Student: What is the target, and what is its binding site like?

Tutor: It is a polymerase beta-like region protein from the Microgenomates group, possibly a single domain of it. The site spans helices, strands and loops, with nonpolar side chains set among many charged ones.

Student: Here is the target sequence: MTDPVAISKKFINELTTAGIPVTKVYLYGSYAKGNAKSYSDIDICIISPNLGKDLVDEMVKLRQISRRVDDRIEALPFGIDDIDNPYDPLAAEIRRFGTQINFSH

And here is the starting design, a 79-residue minibinder: QDEEKFERIKKKAIKRVLENLDEFDPENKDEVARAGMKIAQNIVEERGGELVKKYGFEFRKFLFRVLRIVEEFLEEKKQ

Predicted starting complex, target first:
Amino acid sequence: MTDPVAISKKFINELTTAGIPVTKVYLYGSYAKGNAKSYSDIDICIISPNLGKDLVDEMVKLRQISRRVDDRIEALPFGIDDIDNPYDPLAAEIRRFGTQINFSH
Amino acid sequence: QDEEKFERIKKKAIKRVLENLDEFDPENKDEVARAGMKIAQNIVEERGGELVKKYGFEFRKFLFRVLRIVEEFLEEKKQ
Repeated sequence: MTDPVAISKKFINELTTAGIPVTKVYLYGSYAKGNAKSYSDIDICIISPNLGKDLVDEMVKLRQISRRVDDRIEALPFGIDDIDNPYDPLAAEIRRFGTQINFSH
Repeated sequence: QDEEKFERIKKKAIKRVLENLDEFDPENKDEVARAGMKIAQNIVEERGGELVKKYGFEFRKFLFRVLRIVEEFLEEKKQ
């Protein structure tokens, strides 16, 4: 049985070890909505002062780390203010349906 | 109509990515993934215009799809 919260916390630990400061993390998509299947992607939004500048570069960088944790992770890089952008439908989706992951800084 | 147009643009982007993958060194997996995703991003943004904003979630999921296509290509080349 998939535990997306435990997977997210392991991923956060790996990010911190790799030198990426993590401010907030949201689980979103099917696992946050409660309709995930065992094969579903694990959609995780990572909010960091070091992210939000180059989407492709950051997606590749996060992928290097996430593949060590769980191949189903799809990590979305957000800068500090991206989650509060009222003009980004994805940010609005995460604010409405996302589950914030609690972790130690 | 907008949805069909966006799908056609994504298909063109995938085709262009696949056409360029043979030119890359498979030992540099992350560089190949970045290059492929940049090709896809550039095509969709250039041709899609306002559709990229309208379908922003789908666009980000598409970039993840391109990343996985490149990874699968590189795994097949190793064999």

How do they meet?

Tutor: All structures and binding outcomes here are computational estimates, with none measured. The binder uses helices 2 and 4. Its M37, L63 and F64 gather around target M59, while its R34, K38, R60, K61 and R68 pair with acidic target residues. Binder D30 and E71 meet the target's R67. Each step is compared with the baseline, the best design so far.

Student: What happens with K38I and L67V?

Tutor: The modelled interface deteriorates sharply. On binder helix 2, K38 forms a salt bridge with target D54 and rests against V56, whereas isoleucine finds no lasting contact. On helix 4, valine still touches target R63, as leucine does. That suggests position 38 as the problem, but the substitutions are not separated.

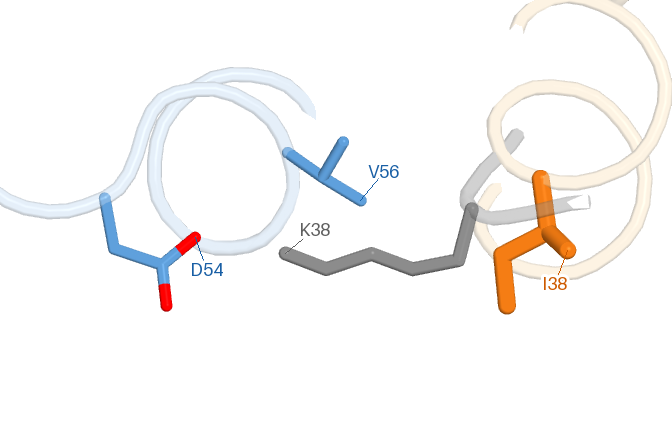
K38I is shown near target D54 and V56, with the old side chain gray, the new one orange and target residues blue. Dashes in these pictures mark polar contacts in a single prediction; only those that persist from model to model count as bonds in the text.

Student: How about M37Y with R60M?

Tutor: This is a large predicted loss. Tyrosine on helix 2 keeps methionine's contacts with target V56 and M59 and adds V60. On helix 4, binder M60 touches target Y28 and L90 but cannot form arginine's salt bridge to D88. Extra bulk and lost charge may both contribute.

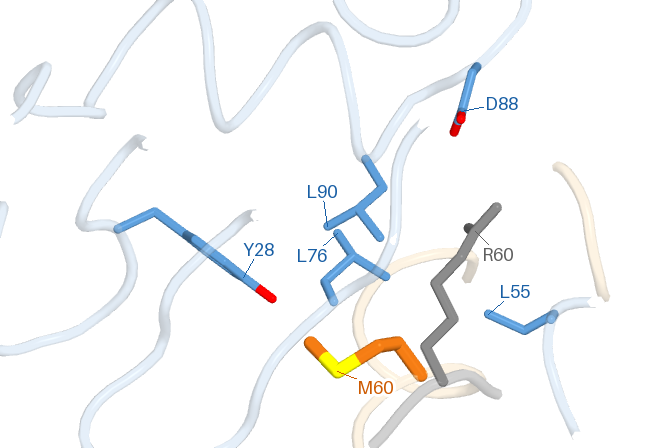
R60M is shown with target Y28, L55, L76, D88 and L90.

Student: And M37W alone?

Tutor: It is predicted to bind much more weakly. Tryptophan also reaches target V56, M59 and V60, but binder K38 loses its salt bridge to D54, and binder D30 no longer lies against Q64. A large ring here probably disturbs the seating of helix 2.

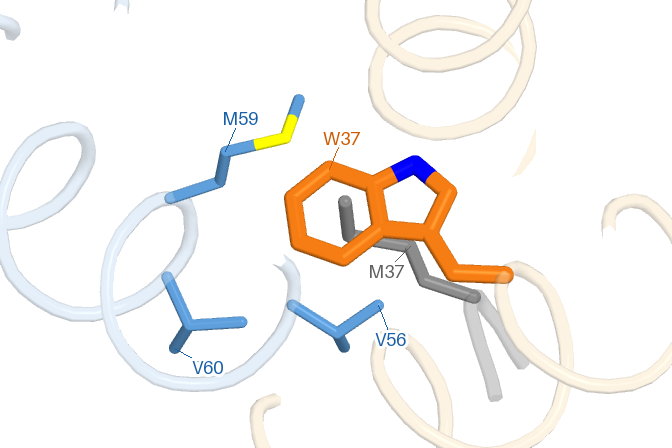
M37W is shown beside target V56, M59 and V60.

Student: What do K38M and K61R do?

Tutor: Their predicted effect is negative. Methionine keeps the contact with target V56 but gives up the pairing with D54. On helix 4, binder K61 bridges target D41, D43 and E74, while arginine misses D41, so the same charge need not give the same partners. Either change could be responsible.

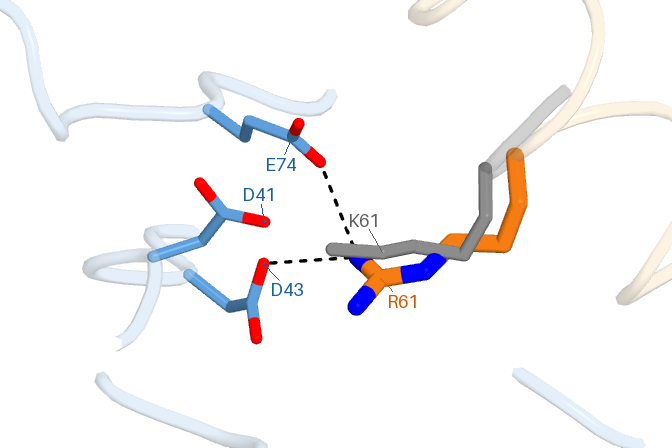
K61R is shown with target D41, D43 and E74.

Student: What about K61F with R68Q?

Tutor: They are predicted to impair binding severely, and the binder can no longer be placed reliably. In the baseline, K61 and R68 on helix 4 engage an acidic patch formed by target D41, D43, D71 and E74. Removing both positive charges plausibly leaves that patch without a partner.

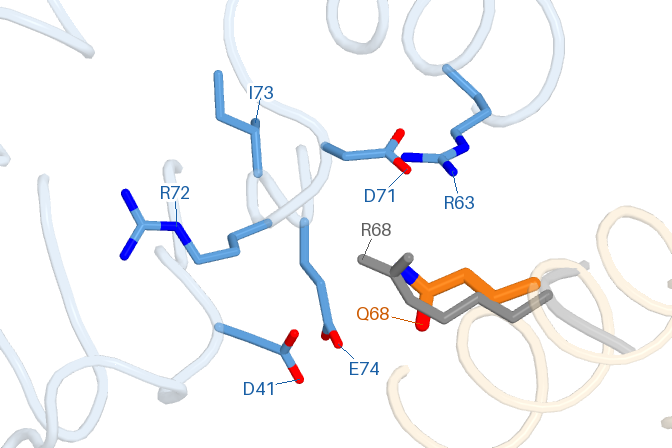
R68Q is shown among target D41, R63, D71 and E74.

Student: How does L63V with R68Y fare?

Tutor: The predicted loss is large, with no dependable binding arrangement. Binder L63, on helix 4, normally lies against target L55 and M59. Valine may be too short to reach them, and tyrosine lacks the charge behind R68's salt bridges, but their shares are unknown.

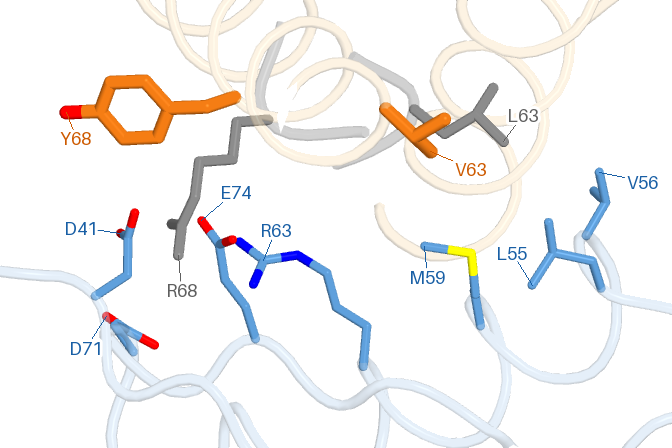
R68Y and L63V are shown with target D41, L55, M59, D71 and E74.

Student: What comes of M37I and L67Q?

Tutor: Predicted binding is about unchanged, so the starting design remains the baseline. Isoleucine retains target V56 and M59. Glutamine stays against target R63 and adds a hydrogen bond to the backbone of M59. Meanwhile binder K38 and Q41 lose their contacts, so gains and losses may cancel. This also cautions against blaming the first step wholly on K38's lost contacts.

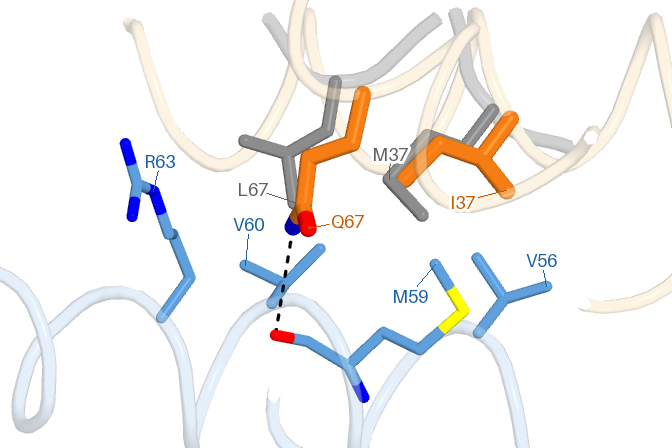
M37I and L67Q are shown with target V56, M59, V60 and R63.

Student: What does E71T do?

Tutor: The modelled interface deteriorates. Binder E71, on helix 4, forms salt bridges with target R63 and R67, while threonine merely touches R67. Binder D30 also loses its bridge to R67. New nonpolar contacts appear with target M59 and V60, but apparently cannot replace an acid facing those arginines.

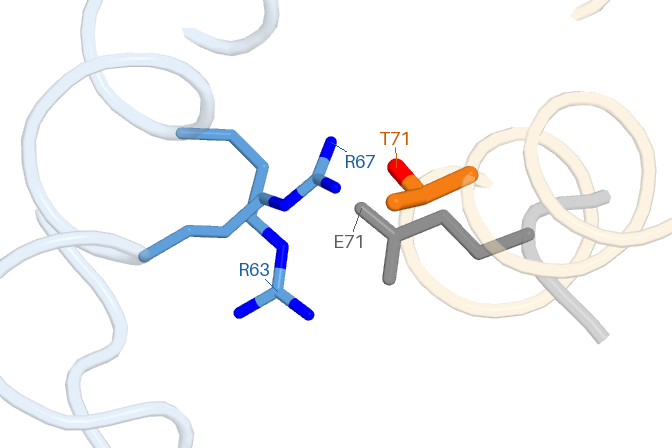
E71T is shown beside target R63 and R67.

Student: And F57K?

Tutor: This design is predicted to bind more tightly and becomes the baseline. On helix 4, phenylalanine leans on target L90. Lysine preserves that contact and adds a salt bridge to target E93. Its hydrocarbon stem and charged tip seem to suit a leucine next to an acid, even though target K33 brings a like charge nearby and binder D30 loses its bridge to R67.

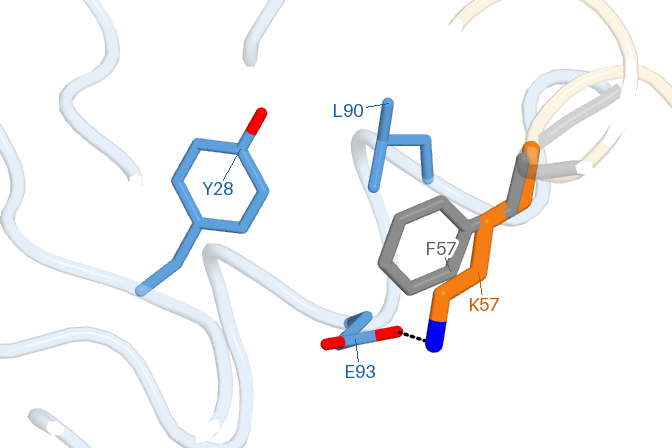
F57K is shown with target Y28, L90 and E93.

Student: With K57 in place, what do P26E and L67Q do?

Tutor: The modelled interface improves, and both join the baseline. Glutamine again hydrogen bonds to the backbone of target M59, which leucine's side chain cannot do, while staying against R63. Binder position 26 lies in a loop, with no stable target contact before or after. Binder D30 regains its bridge to target R67, although binder K29 brings a like charge close. The hydrogen bond is an attractive explanation, but L67Q never appears alone, and P26E could act indirectly.

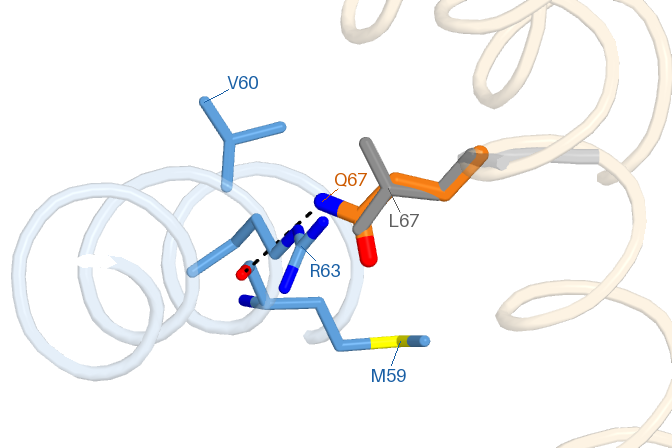
L67Q is shown with target M59, V60 and R63.

Student: What follows from R60N and L63N?

Tutor: The predicted effect is strongly negative, and the binder's placement becomes uncertain. In the baseline, R60 lies along target L76 and L90 and pairs with D88, while L63 covers target L55 and M59. Short, polar asparagines probably supply neither the reach nor the nonpolar surface.

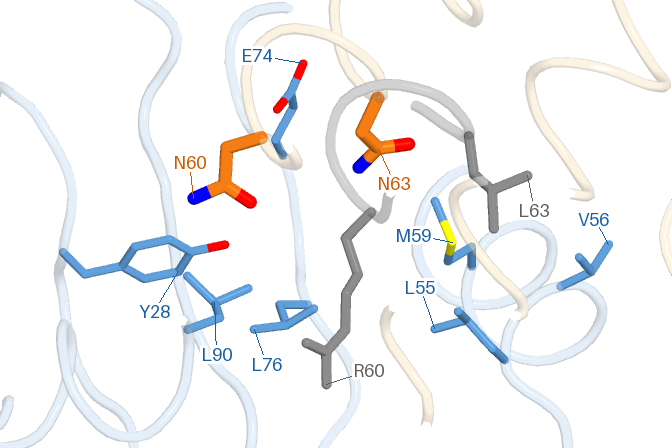
R60N and L63N are overlaid on the earlier design's pose, with target L55, M59, L76 and L90.

Student: How about K38N with F64L?

Tutor: That pair is predicted to bind far more weakly. Binder K38 now bridges target D54 and D57, whereas asparagine only grazes V56. On helix 4, binder F64 spans target M59, E74 and A75, and leucine loses A75. Binder K61 also lets go of D41. Lost charge pairing and a poorer fit may both matter.

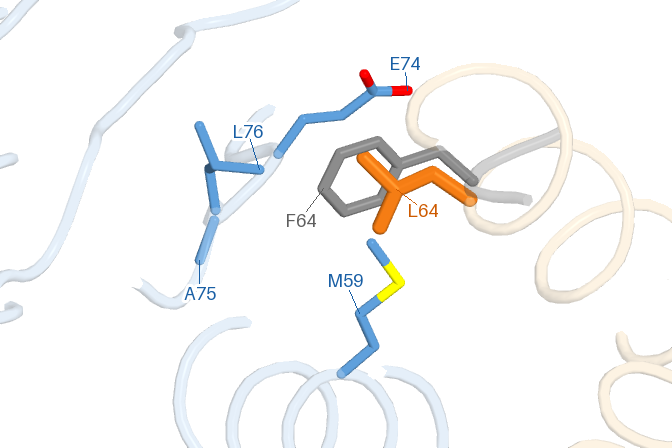
F64L is shown with target M59, E74, A75 and L76.

Student: And L63K with F64M?

Tutor: The modelled interface deteriorates greatly, leaving no trustworthy picture of the new contacts. Both original residues sit against target M59. Lysine would bring a charge to that nonpolar surface, and methionine would remove the flat ring beside target E74 and A75. Either might unseat the binder.

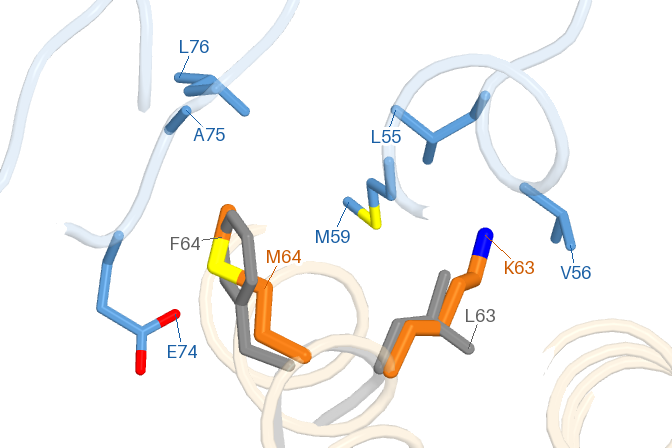
F64M and L63K are shown with target L55, M59, E74 and A75.

Student: What happens with R34K and K38R?

Tutor: The predicted effect is roughly neutral, and the baseline stays. On helix 2, K34 reproduces arginine's salt bridge to target D57 and its contact with V60. Binder R38 keeps target D54 and V56, though not D57. These positions seem to accept either long, positive side chain, at least when swapped together.

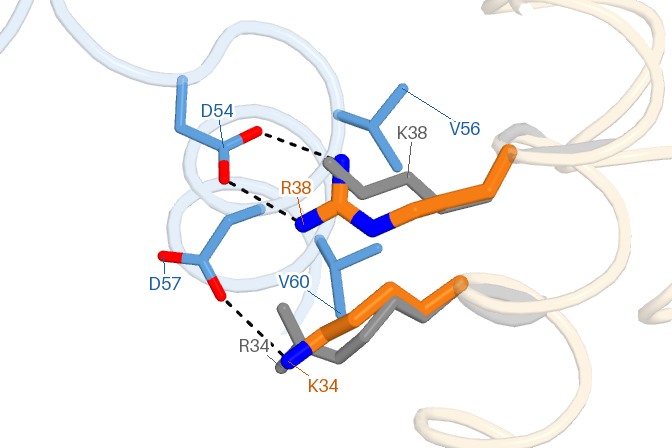
R34K and K38R are shown with target D54, V56, D57 and V60.

Student: What does R60M do by itself?

Tutor: It is predicted to impair binding. Methionine keeps the contacts with target L76 and L90 and adds L55, but the salt bridge to D88 disappears. Because this substitution stands alone, it suggests that arginine's charge is worth more here than extra nonpolar contact.

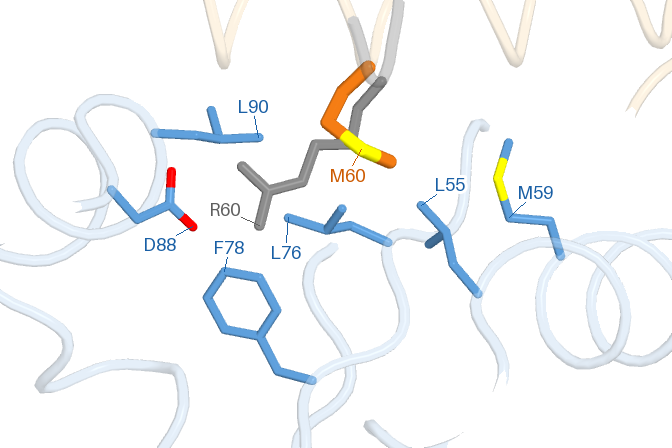
R60M is shown with target L55, L76, D88 and L90.

Student: What about F59Y?

Tutor: The modelled interface holds about level, so the substitution is not kept. Either ring on helix 4 only brushes target L55, and the added hydroxyl finds no partner on the target.

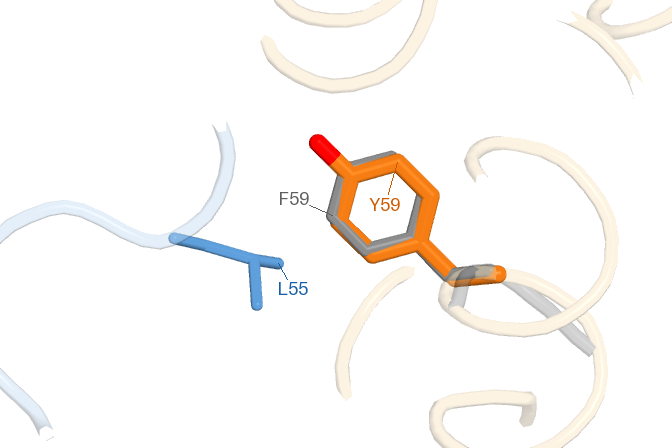
F59Y is shown beside target L55.

Student: And L63D?

Tutor: A large predicted loss follows, and the binder has no reliable position. Aspartate would put a short, charged side chain where leucine meets target L55 and M59, probably shedding water without a compensating partner. This step isolates position 63 and agrees with the paired steps that put valine, asparagine or lysine there.

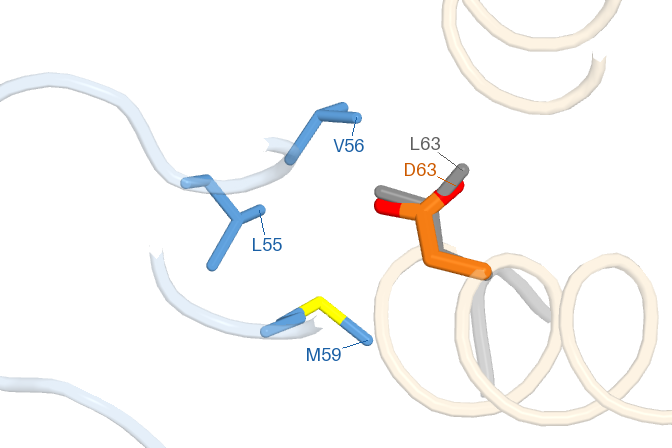
L63D is shown with target L55, V56 and M59.

Student: How do K54R and R60M fare together?

Tutor: The design is predicted to bind more weakly, and neither is kept. Binder K54, on helix 3, only skims target P89, and arginine makes no persistent contact. Binder M60 touches target L55 and L90 but loses L76 and the D88 bridge, while binder K57 slips off L90. The result is consistent with R60M alone.

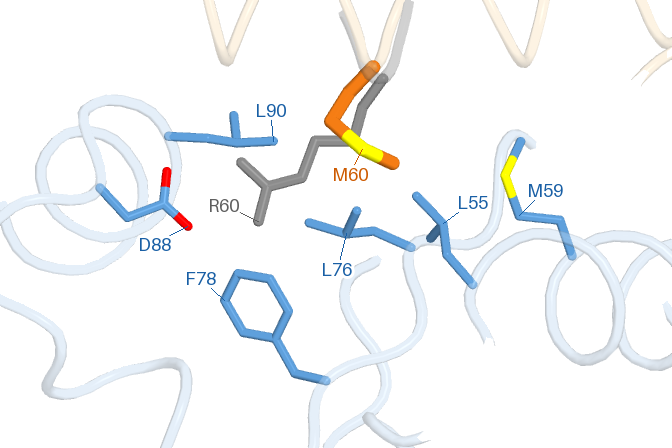
R60M is shown among target L55, M59, L76, F78, D88 and L90.

Student: Which design is best overall?

Tutor: The one carrying P26E, F57K and L67Q. It is predicted to bind much more tightly than the start, with a confidently modelled interface. Its sequence is: QDEEKFERIKKKAIKRVLENLDEFDEENKDEVARAGMKIAQNIVEERGGELVKKYGKEFRKFLFRVQRIVEEFLEEKKQ

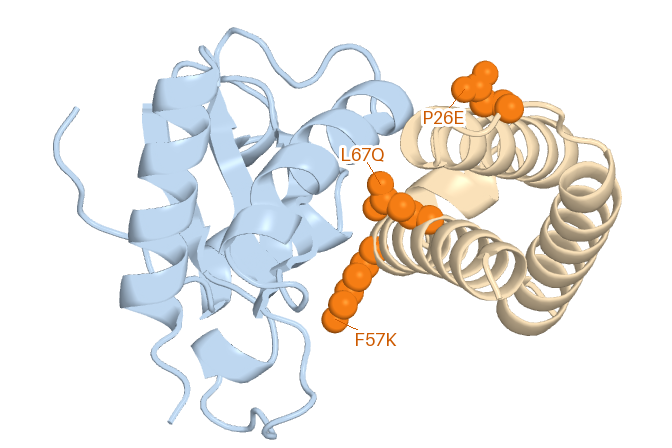
The final complex is shown with the target pale blue, the binder pale orange and the side chains of P26E, F57K and L67Q as orange spheres.

Student: So what does this target want from a binder?

Tutor: The predictions favor a nonpolar center around target L55, V56 and M59. That means leucine at binder position 63, a moderately sized side chain such as methionine at 37, and probably phenylalanine at 64.

Around that center, they favor matched charges: binder K57 for target E93, R60 for D88, and E71 for R63 and R67, each supported by a single substitution. Paired steps suggest keeping binder K61 and R68 against the acidic patch, long positive side chains at 34 and 38, and glutamine at 67 to reach the target backbone.

They disfavor polar or charged residues at 63, large rings at 37, and trading the salt bridges at 60 or 71 for extra nonpolar contact.